Q: How can a binder grip a surface made largely of loop, with acidic side chains, small polar residues and prolines, and only a few aromatic rings?

A: That is the problem at this site on a halobacterial output domain-containing protein from Haladaptatus. Such a surface offers charges to pair, backbone to hydrogen bond with and rings to pack against. The binder is a nanobody, numbered sequentially rather than by an antibody scheme. Every structure and binding effect here comes from computation, not measurement.

Q: These are the sequences.

Target: METYADPSRHPSTSVKQAVAALEECDPEQLGTLSAAVDIDELARVFDSPSDRESISFQYCGYSITVASTHLMCIES

Starting nanobody: QVQLVESGGALVQPGGSLRLSCAASGFPVSTYTMRWYRQAPGKEREWVAGMNPKTGRTSYEDSVKGRFTISRDDARNTVYLQMNSLKPEDTAVYYCNVVSGRPYWGQGTQVTVSS

Where do they meet?

A: The nanobody's Arg35, Trp47 and Ser59 engage the target loop from Ser48 to Asp51, and framework Tyr37 hydrogen bonds to target Asp51. Binder Asn52 and Lys54 meet target Asp47, binder Tyr32 packs on target Pro7, and CDR3 rests on target Tyr4. This is the initial baseline. All mutations are in the nanobody, and each mutant is compared with the best design so far.

Q: What does Ser59Pro do?

A: It scores far below the baseline. Ser59 in CDR2 packs against target Pro49, whereas the mutant has no reliable docked position. Proline removes a backbone NH and restricts the chain, which may distort this stretch.

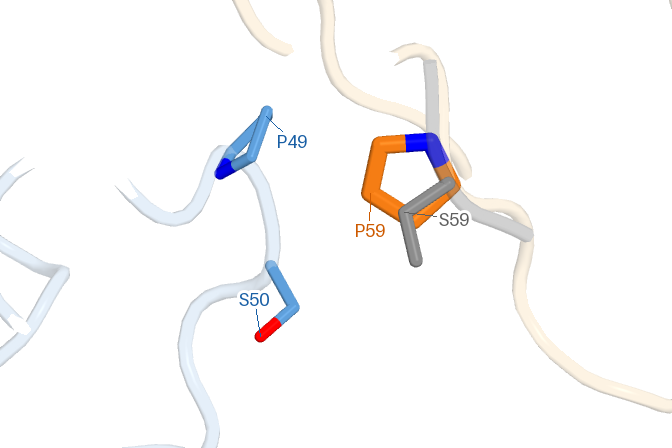
Ser59Pro beside target Pro49 and Ser50, with the old side chain gray, the new one orange and target residues blue. Each close-up shows one of several predicted models, with close polar atoms joined by dashes; a bond that most other predictions lack is treated as absent in the text.

Q: And Arg35Tyr/Gly50Val/Arg102Tyr?

A: This mutant comes out far behind, with its placement uncertain. Arg35 in CDR1 hydrogen bonds to the target backbone at Ser48, Pro49, Ser50 and Ser68, a network tyrosine is unlikely to reproduce. Gly50 only grazes target Pro49, and Arg102 target Tyr4, though either change could contribute.

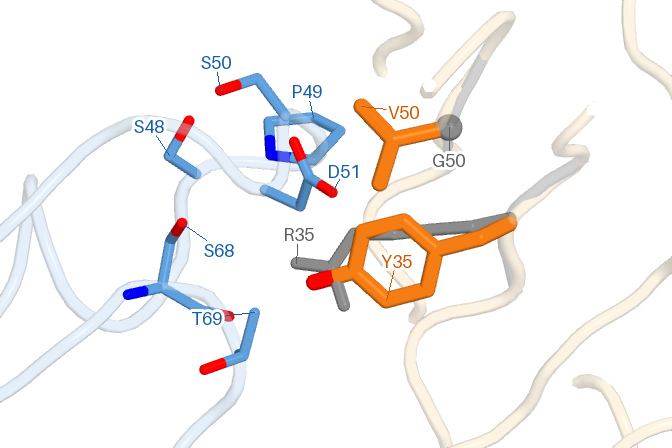
Arg35Tyr and Gly50Val, overlaid on the baseline pose, near target Ser48 to Asp51 and Ser68.

Q: How does Val99Tyr/Arg102Lys/Pro103Tyr fare in CDR3?

A: Far behind in the prediction, without a dependable pose. Val99 and Pro103 are compact residues lying against target Tyr4, which Arg102 hardly reaches. Large rings might crowd that patch, but the mutations cannot be judged separately.

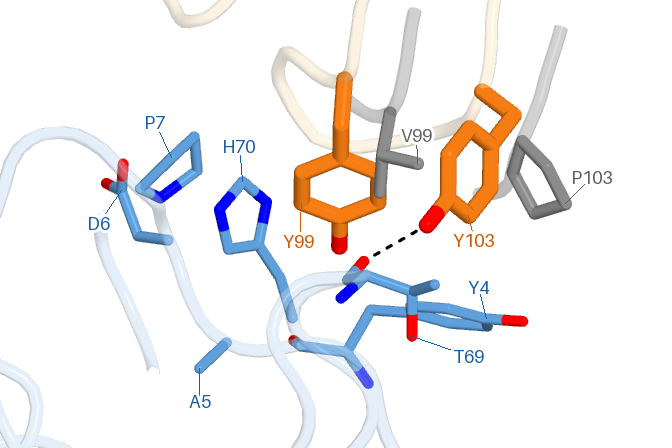
Val99Tyr and Pro103Tyr near target Tyr4, Pro7 and His70.

Q: What about Thr33Ala/Lys54Tyr/Val99Ala?

A: It falls well below the baseline, and no convincing complex emerges. Lys54 forms a salt bridge with target Asp47 and a hydrogen bond to the target's Pro7 backbone; tyrosine cannot supply the charge. The alanines also trim Val99's packing on target Tyr4 and Thr33's faint contact with target Pro49 and His70.

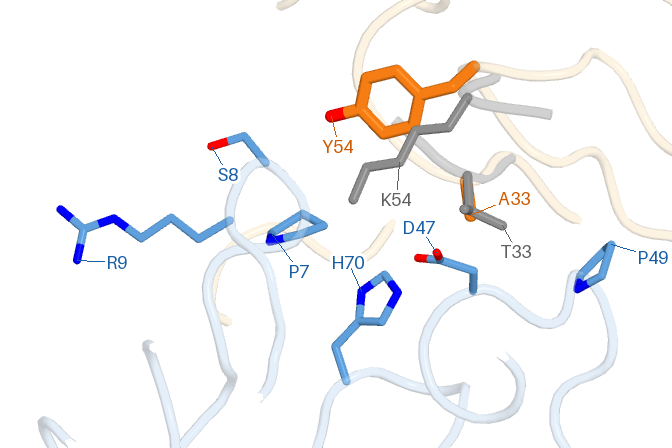
Lys54Tyr and Thr33Ala, overlaid on the baseline pose, near target Pro7, Asp47 and Pro49.

Q: What happens with Gly50Ser alone?

A: The mutant scores far lower and has no trustworthy pose. Gly50 in CDR2 just brushes target Pro49, so there is little contact to lose. Perhaps the target loop needs the space that glycine leaves empty.

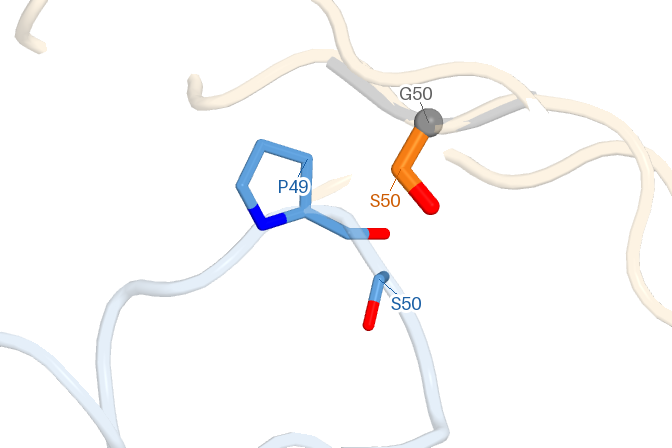
Gly50Ser, overlaid on the baseline pose, beside target Pro49 and Ser50.

Q: And Thr33Pro?

A: It comes out behind, with the docking unresolved. Thr33 in CDR1 touches target Pro49 and His70 only lightly, so proline's backbone constraint is a likelier cause than lost contacts.

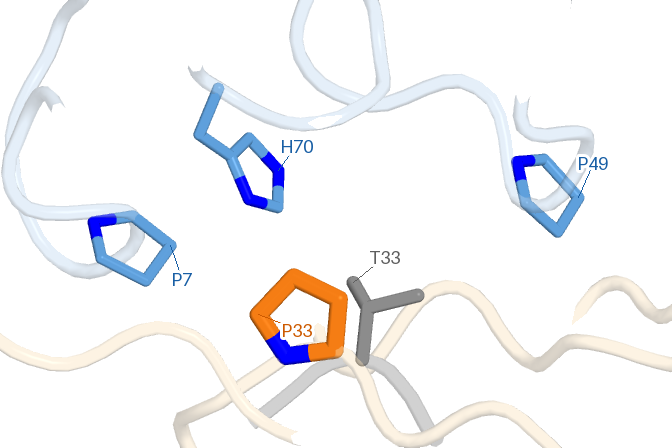
Thr33Pro near target Pro7, Pro49 and His70.

Q: What is the effect of Arg35Gly?

A: A large drop, and the pose becomes uncertain. Arginine's guanidinium group can donate hydrogen bonds to several backbone carbonyls at once, and glycine offers no substitute. This isolated change suggests that Arg35 anchors the target's Ser48 to Ser50 loop and Ser68.

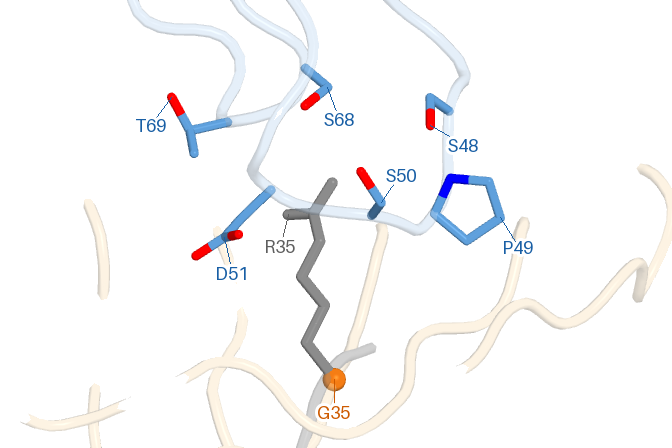
Arg35Gly, overlaid on the baseline pose, near target Ser48 to Asp51 and Ser68.

Q: How about Lys54Val/Arg57Glu/Val99Arg?

A: The prediction puts it far behind and cannot place it reliably. Valine cannot keep Lys54's salt bridge to target Asp47. Position 57, marginally touching target Pro49, turns negative near an acidic surface, and a long charged chain replaces the valine against target Tyr4. Any of these could hurt.

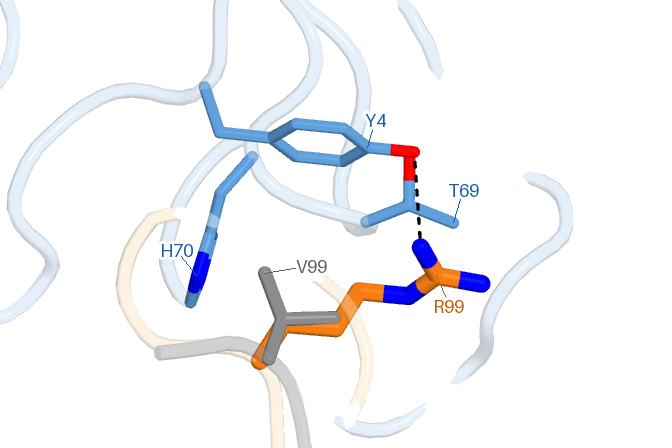
Val99Arg near target Tyr4, Thr69 and His70.

Q: What does Asn52Ala change?

A: It scores below the baseline. Asn52 hydrogen bonds to the backbone of target Asp47, while alanine merely skims that residue and target Pro49. Binder Lys54 also loses its salt bridge and hydrogen bond, although Arg35 gains packing on target Asp51. The asparagine may therefore help hold CDR2 in position.

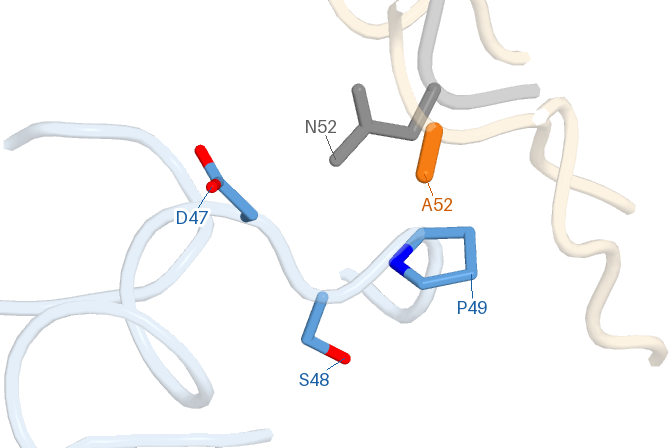
Asn52Ala beside target Asp47, Ser48 and Pro49.

Q: And Met51Glu?

A: This mutant comes out ahead and becomes the baseline. Methionine and glutamate alike scarcely touch target Pro49. Elsewhere, binder Thr33 now packs on that proline, and Lys54 loses its hydrogen bond to target Pro7 while keeping the salt bridge. A small CDR rearrangement is possible, but the contacts do not clearly explain the gain.

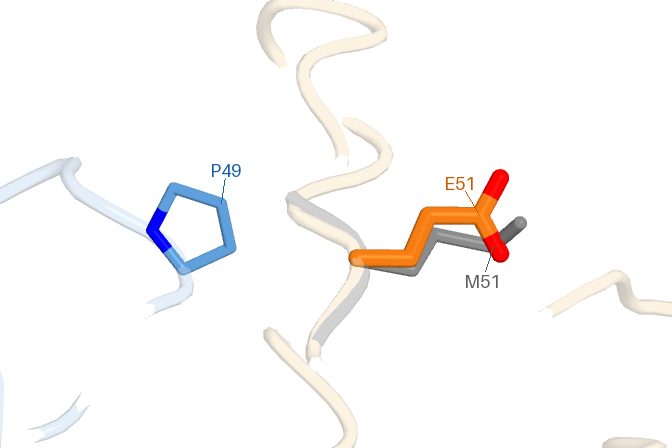
Met51Glu near target Pro49.

Q: With Glu51 in place, what about Arg35Gln/Thr55Asn/Val99Ser?

A: It lands far below the baseline, lacking a credible pose. Glutamine can donate hydrogen bonds but is shorter than arginine and neutral, so probably cannot maintain the network with the target backbone. Serine also offers target Tyr4 less surface than valine, while Thr55 has only a glancing contact with target Asp47 to lose.

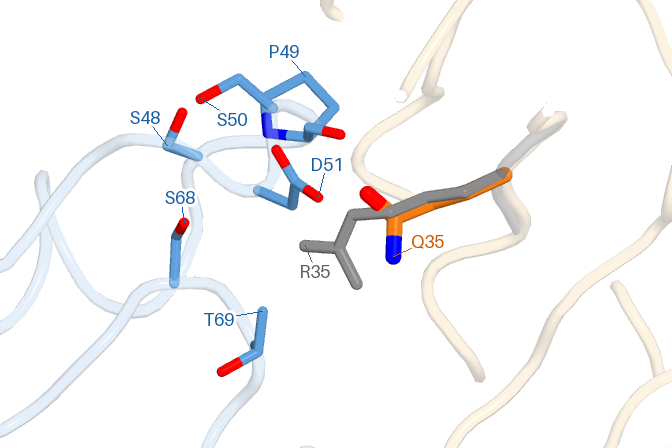
Arg35Gln, overlaid on the baseline pose, near target Ser48 to Asp51 and Ser68.

Q: How does Thr33Ile/Val99Thr/Ser100Leu do?

A: It scores above the baseline, and all three mutations are carried forward with Glu51. Ile33 packs on target Asp47, where threonine lay against target Pro49. Thr99, shaped much like valine, stays on target Tyr4. Leu100 lightly touches target Pro7, whereas serine had no lasting contact. Extra nonpolar surface may help, but no single mutation can be credited.

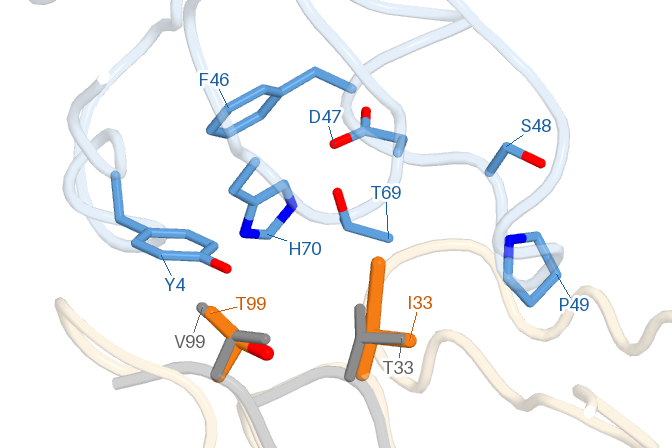
Val99Thr and Thr33Ile near target Tyr4, Asp47 and Pro49.

Q: What follows from Leu100Tyr?

A: The mutant comes out far behind. Leucine's light touch on target Pro7 disappears, and tyrosine finds no stable partner. So small a contact hardly explains so large a loss; the ring may instead disturb CDR3.

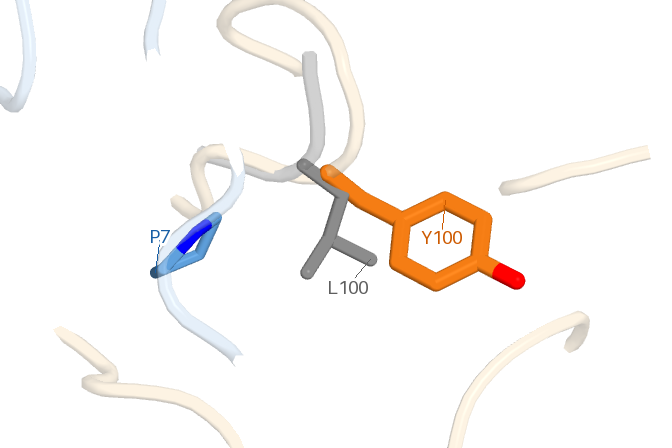
Leu100Tyr near target Pro7.

Q: And Arg35Thr?

A: Far below the baseline, with no settled pose. Threonine has a hydroxyl but presumably lacks the reach to bridge the target backbone from Ser48 through Ser50 to Ser68. Polarity alone appears insufficient here.

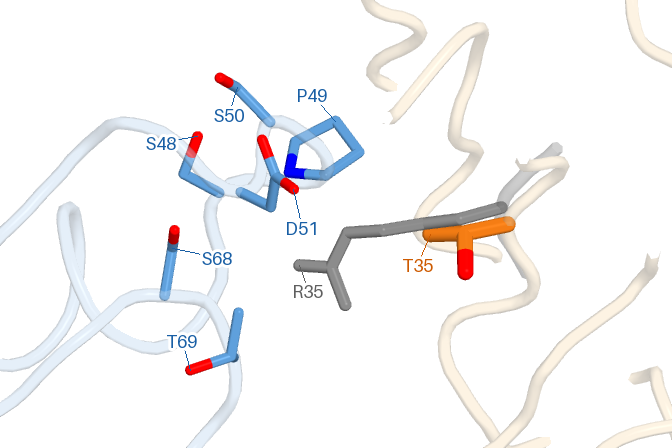
Arg35Thr near target Ser48 to Asp51 and Ser68.

Q: What about Gly50Pro/Thr58Leu/Pro103Gly?

A: It trails by a wide margin, and its docking is doubtful. Gly50 and Thr58 sit at the fringe of target Pro49, and proline at 50 adds bulk and rigidity where even serine is disfavored. Glycine at 103 also removes the ring resting on target Tyr4. Their shares of the loss are unknown.

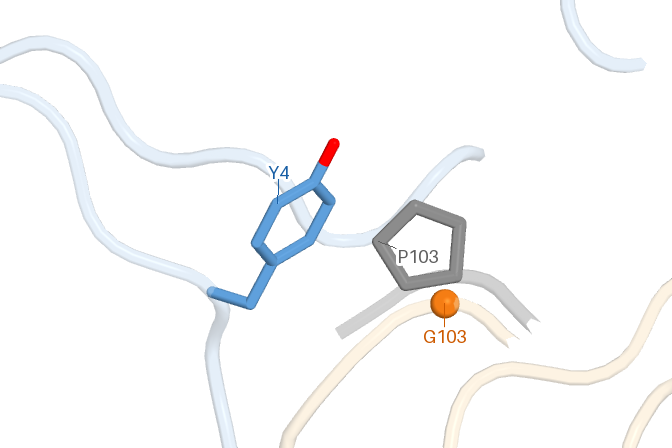
Pro103Gly, overlaid on the baseline pose, beside target Tyr4.

Q: How does Ile33Ala/Lys54Tyr/Gly101Arg compare?

A: It scores much lower and yields no reliable arrangement. Both Ile33's packing and Lys54's salt bridge involve target Asp47, and the replacements are poorly suited to either job. Arginine also adds bulk where Gly101 skirts target Tyr4 and Pro7.

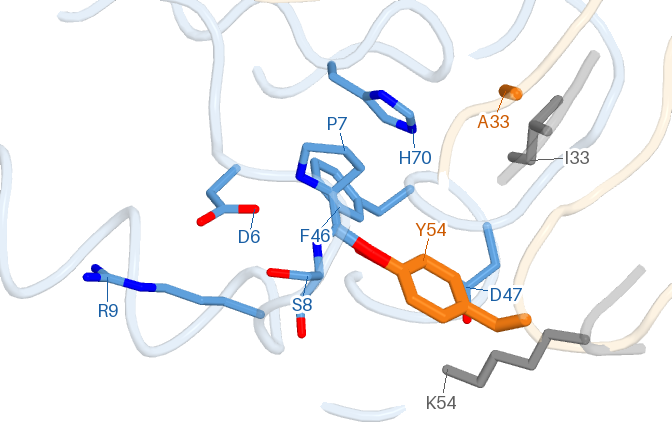
Lys54Tyr and Ile33Ala near target Pro7, Phe46 and Asp47.

Q: And Tyr32Ile/Ile33Val/Ser59Asn?

A: This one finishes far behind, its pose in doubt. Each mutation alters a packing contact: Tyr32 with target Pro7, Ile33 with target Asp47, and Ser59 with target Pro49. Aromatic faces suit proline rings, so losing tyrosine is one plausible cause.

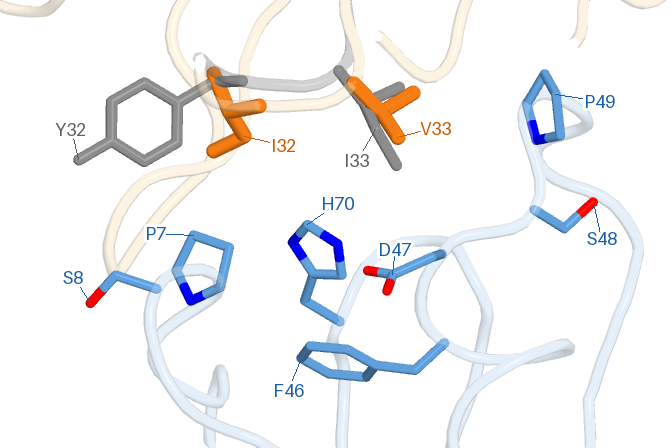
Ile33Val and Tyr32Ile near target Pro7, Asp47 and Pro49.

Q: What does Glu51Leu/Arg57Tyr/Pro103Gly give?

A: A result far below the baseline. Leu51 grazes target Pro49 as glutamate does, and Tyr57 packs on it as arginine does in this baseline. Gly103, however, loses the contact with target Tyr4. That is the visible loss, though giving up the favorable Glu51 or Arg57's charge may also matter.

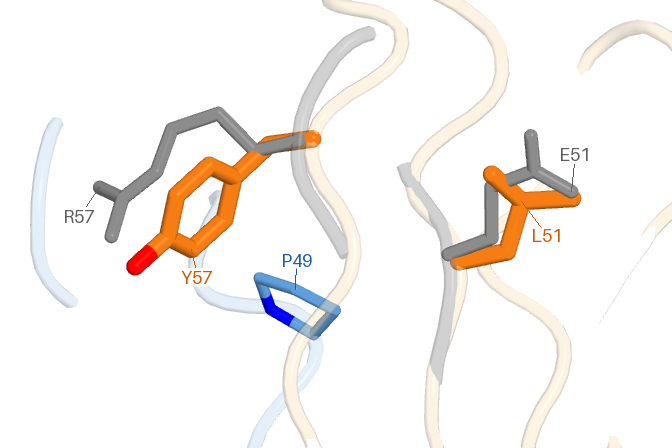
Arg57Tyr and Glu51Leu near target Pro49.

Q: How about Tyr32Phe/Arg35Lys/Pro103Tyr?

A: It comes out far behind, with no dependable docking. Phenylalanine keeps a ring for target Pro7, and lysine keeps the charge, but lacks arginine's broad, flat array of donors for the target backbone. Tyr103 also changes the shape offered to target Tyr4, so lysine cannot take sole blame.

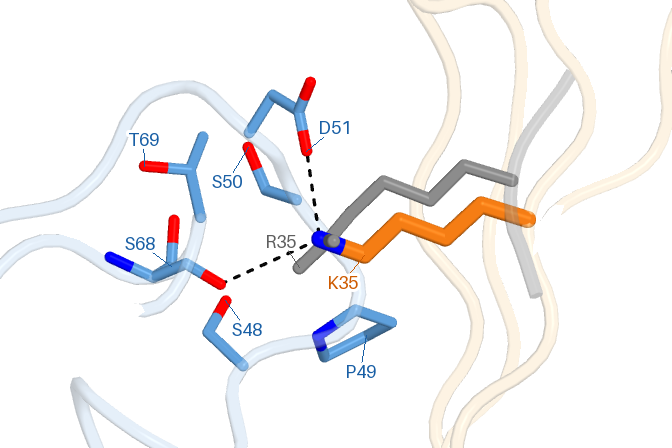
Arg35Lys near target Ser48 to Asp51 and Ser68.

Q: Which design is best overall?

A: The one carrying Thr33Ile/Met51Glu/Val99Thr/Ser100Leu. It scores far above the starting nanobody, and its interface is predicted with confidence.

Final nanobody: QVQLVESGGALVQPGGSLRLSCAASGFPVSTYIMRWYRQAPGKEREWVAGENPKTGRTSYEDSVKGRFTISRDDARNTVYLQMNSLKPEDTAVYYCNVTLGRPYWGQGTQVTVSS

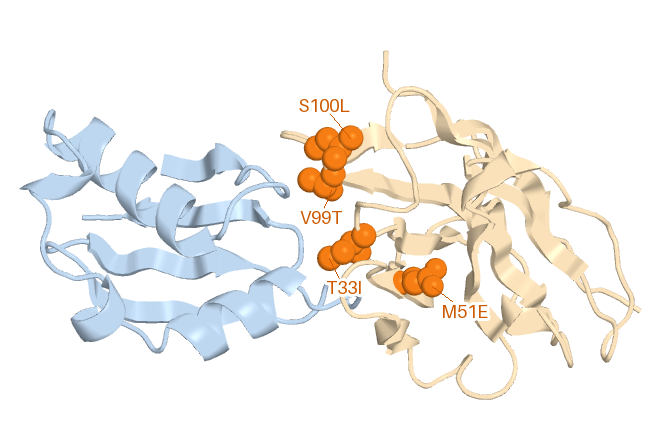
The final complex, with the target pale blue, the binder pale orange and side chains that differ from the start as orange spheres.

Q: What does this target want from a binder?

A: The predictions favor an arginine at binder position 35, hydrogen bonding to the target backbone at Ser48 to Ser50 and Ser68. Around it, the binder's aromatic Tyr37 and Trp47, never varied here, combine hydrogen bonds and packing along the target loop from Pro49 to Arg52. Target Asp47 is met by a backbone hydrogen bond from Asn52, a positive charge from Lys54 and nonpolar packing from Ile33.

The target's rings are covered too: Pro7 by the binder's aromatic Tyr32, Pro49 by Arg57 and Ser59, and Tyr4 by compact Thr99 and Pro103. Glu51 is favored for unclear reasons, while Ile33, Thr99 and Leu100 are supported as a group.

Single mutants argue against shortening Arg35 or Asn52, adding even a small side chain at Gly50, placing proline at 33 or 59, and using tyrosine at 100. Combined mutants suggest, less firmly, keeping Lys54 and Pro103. Predicted binding is best when the polar anchors stay intact and the changes fall around them.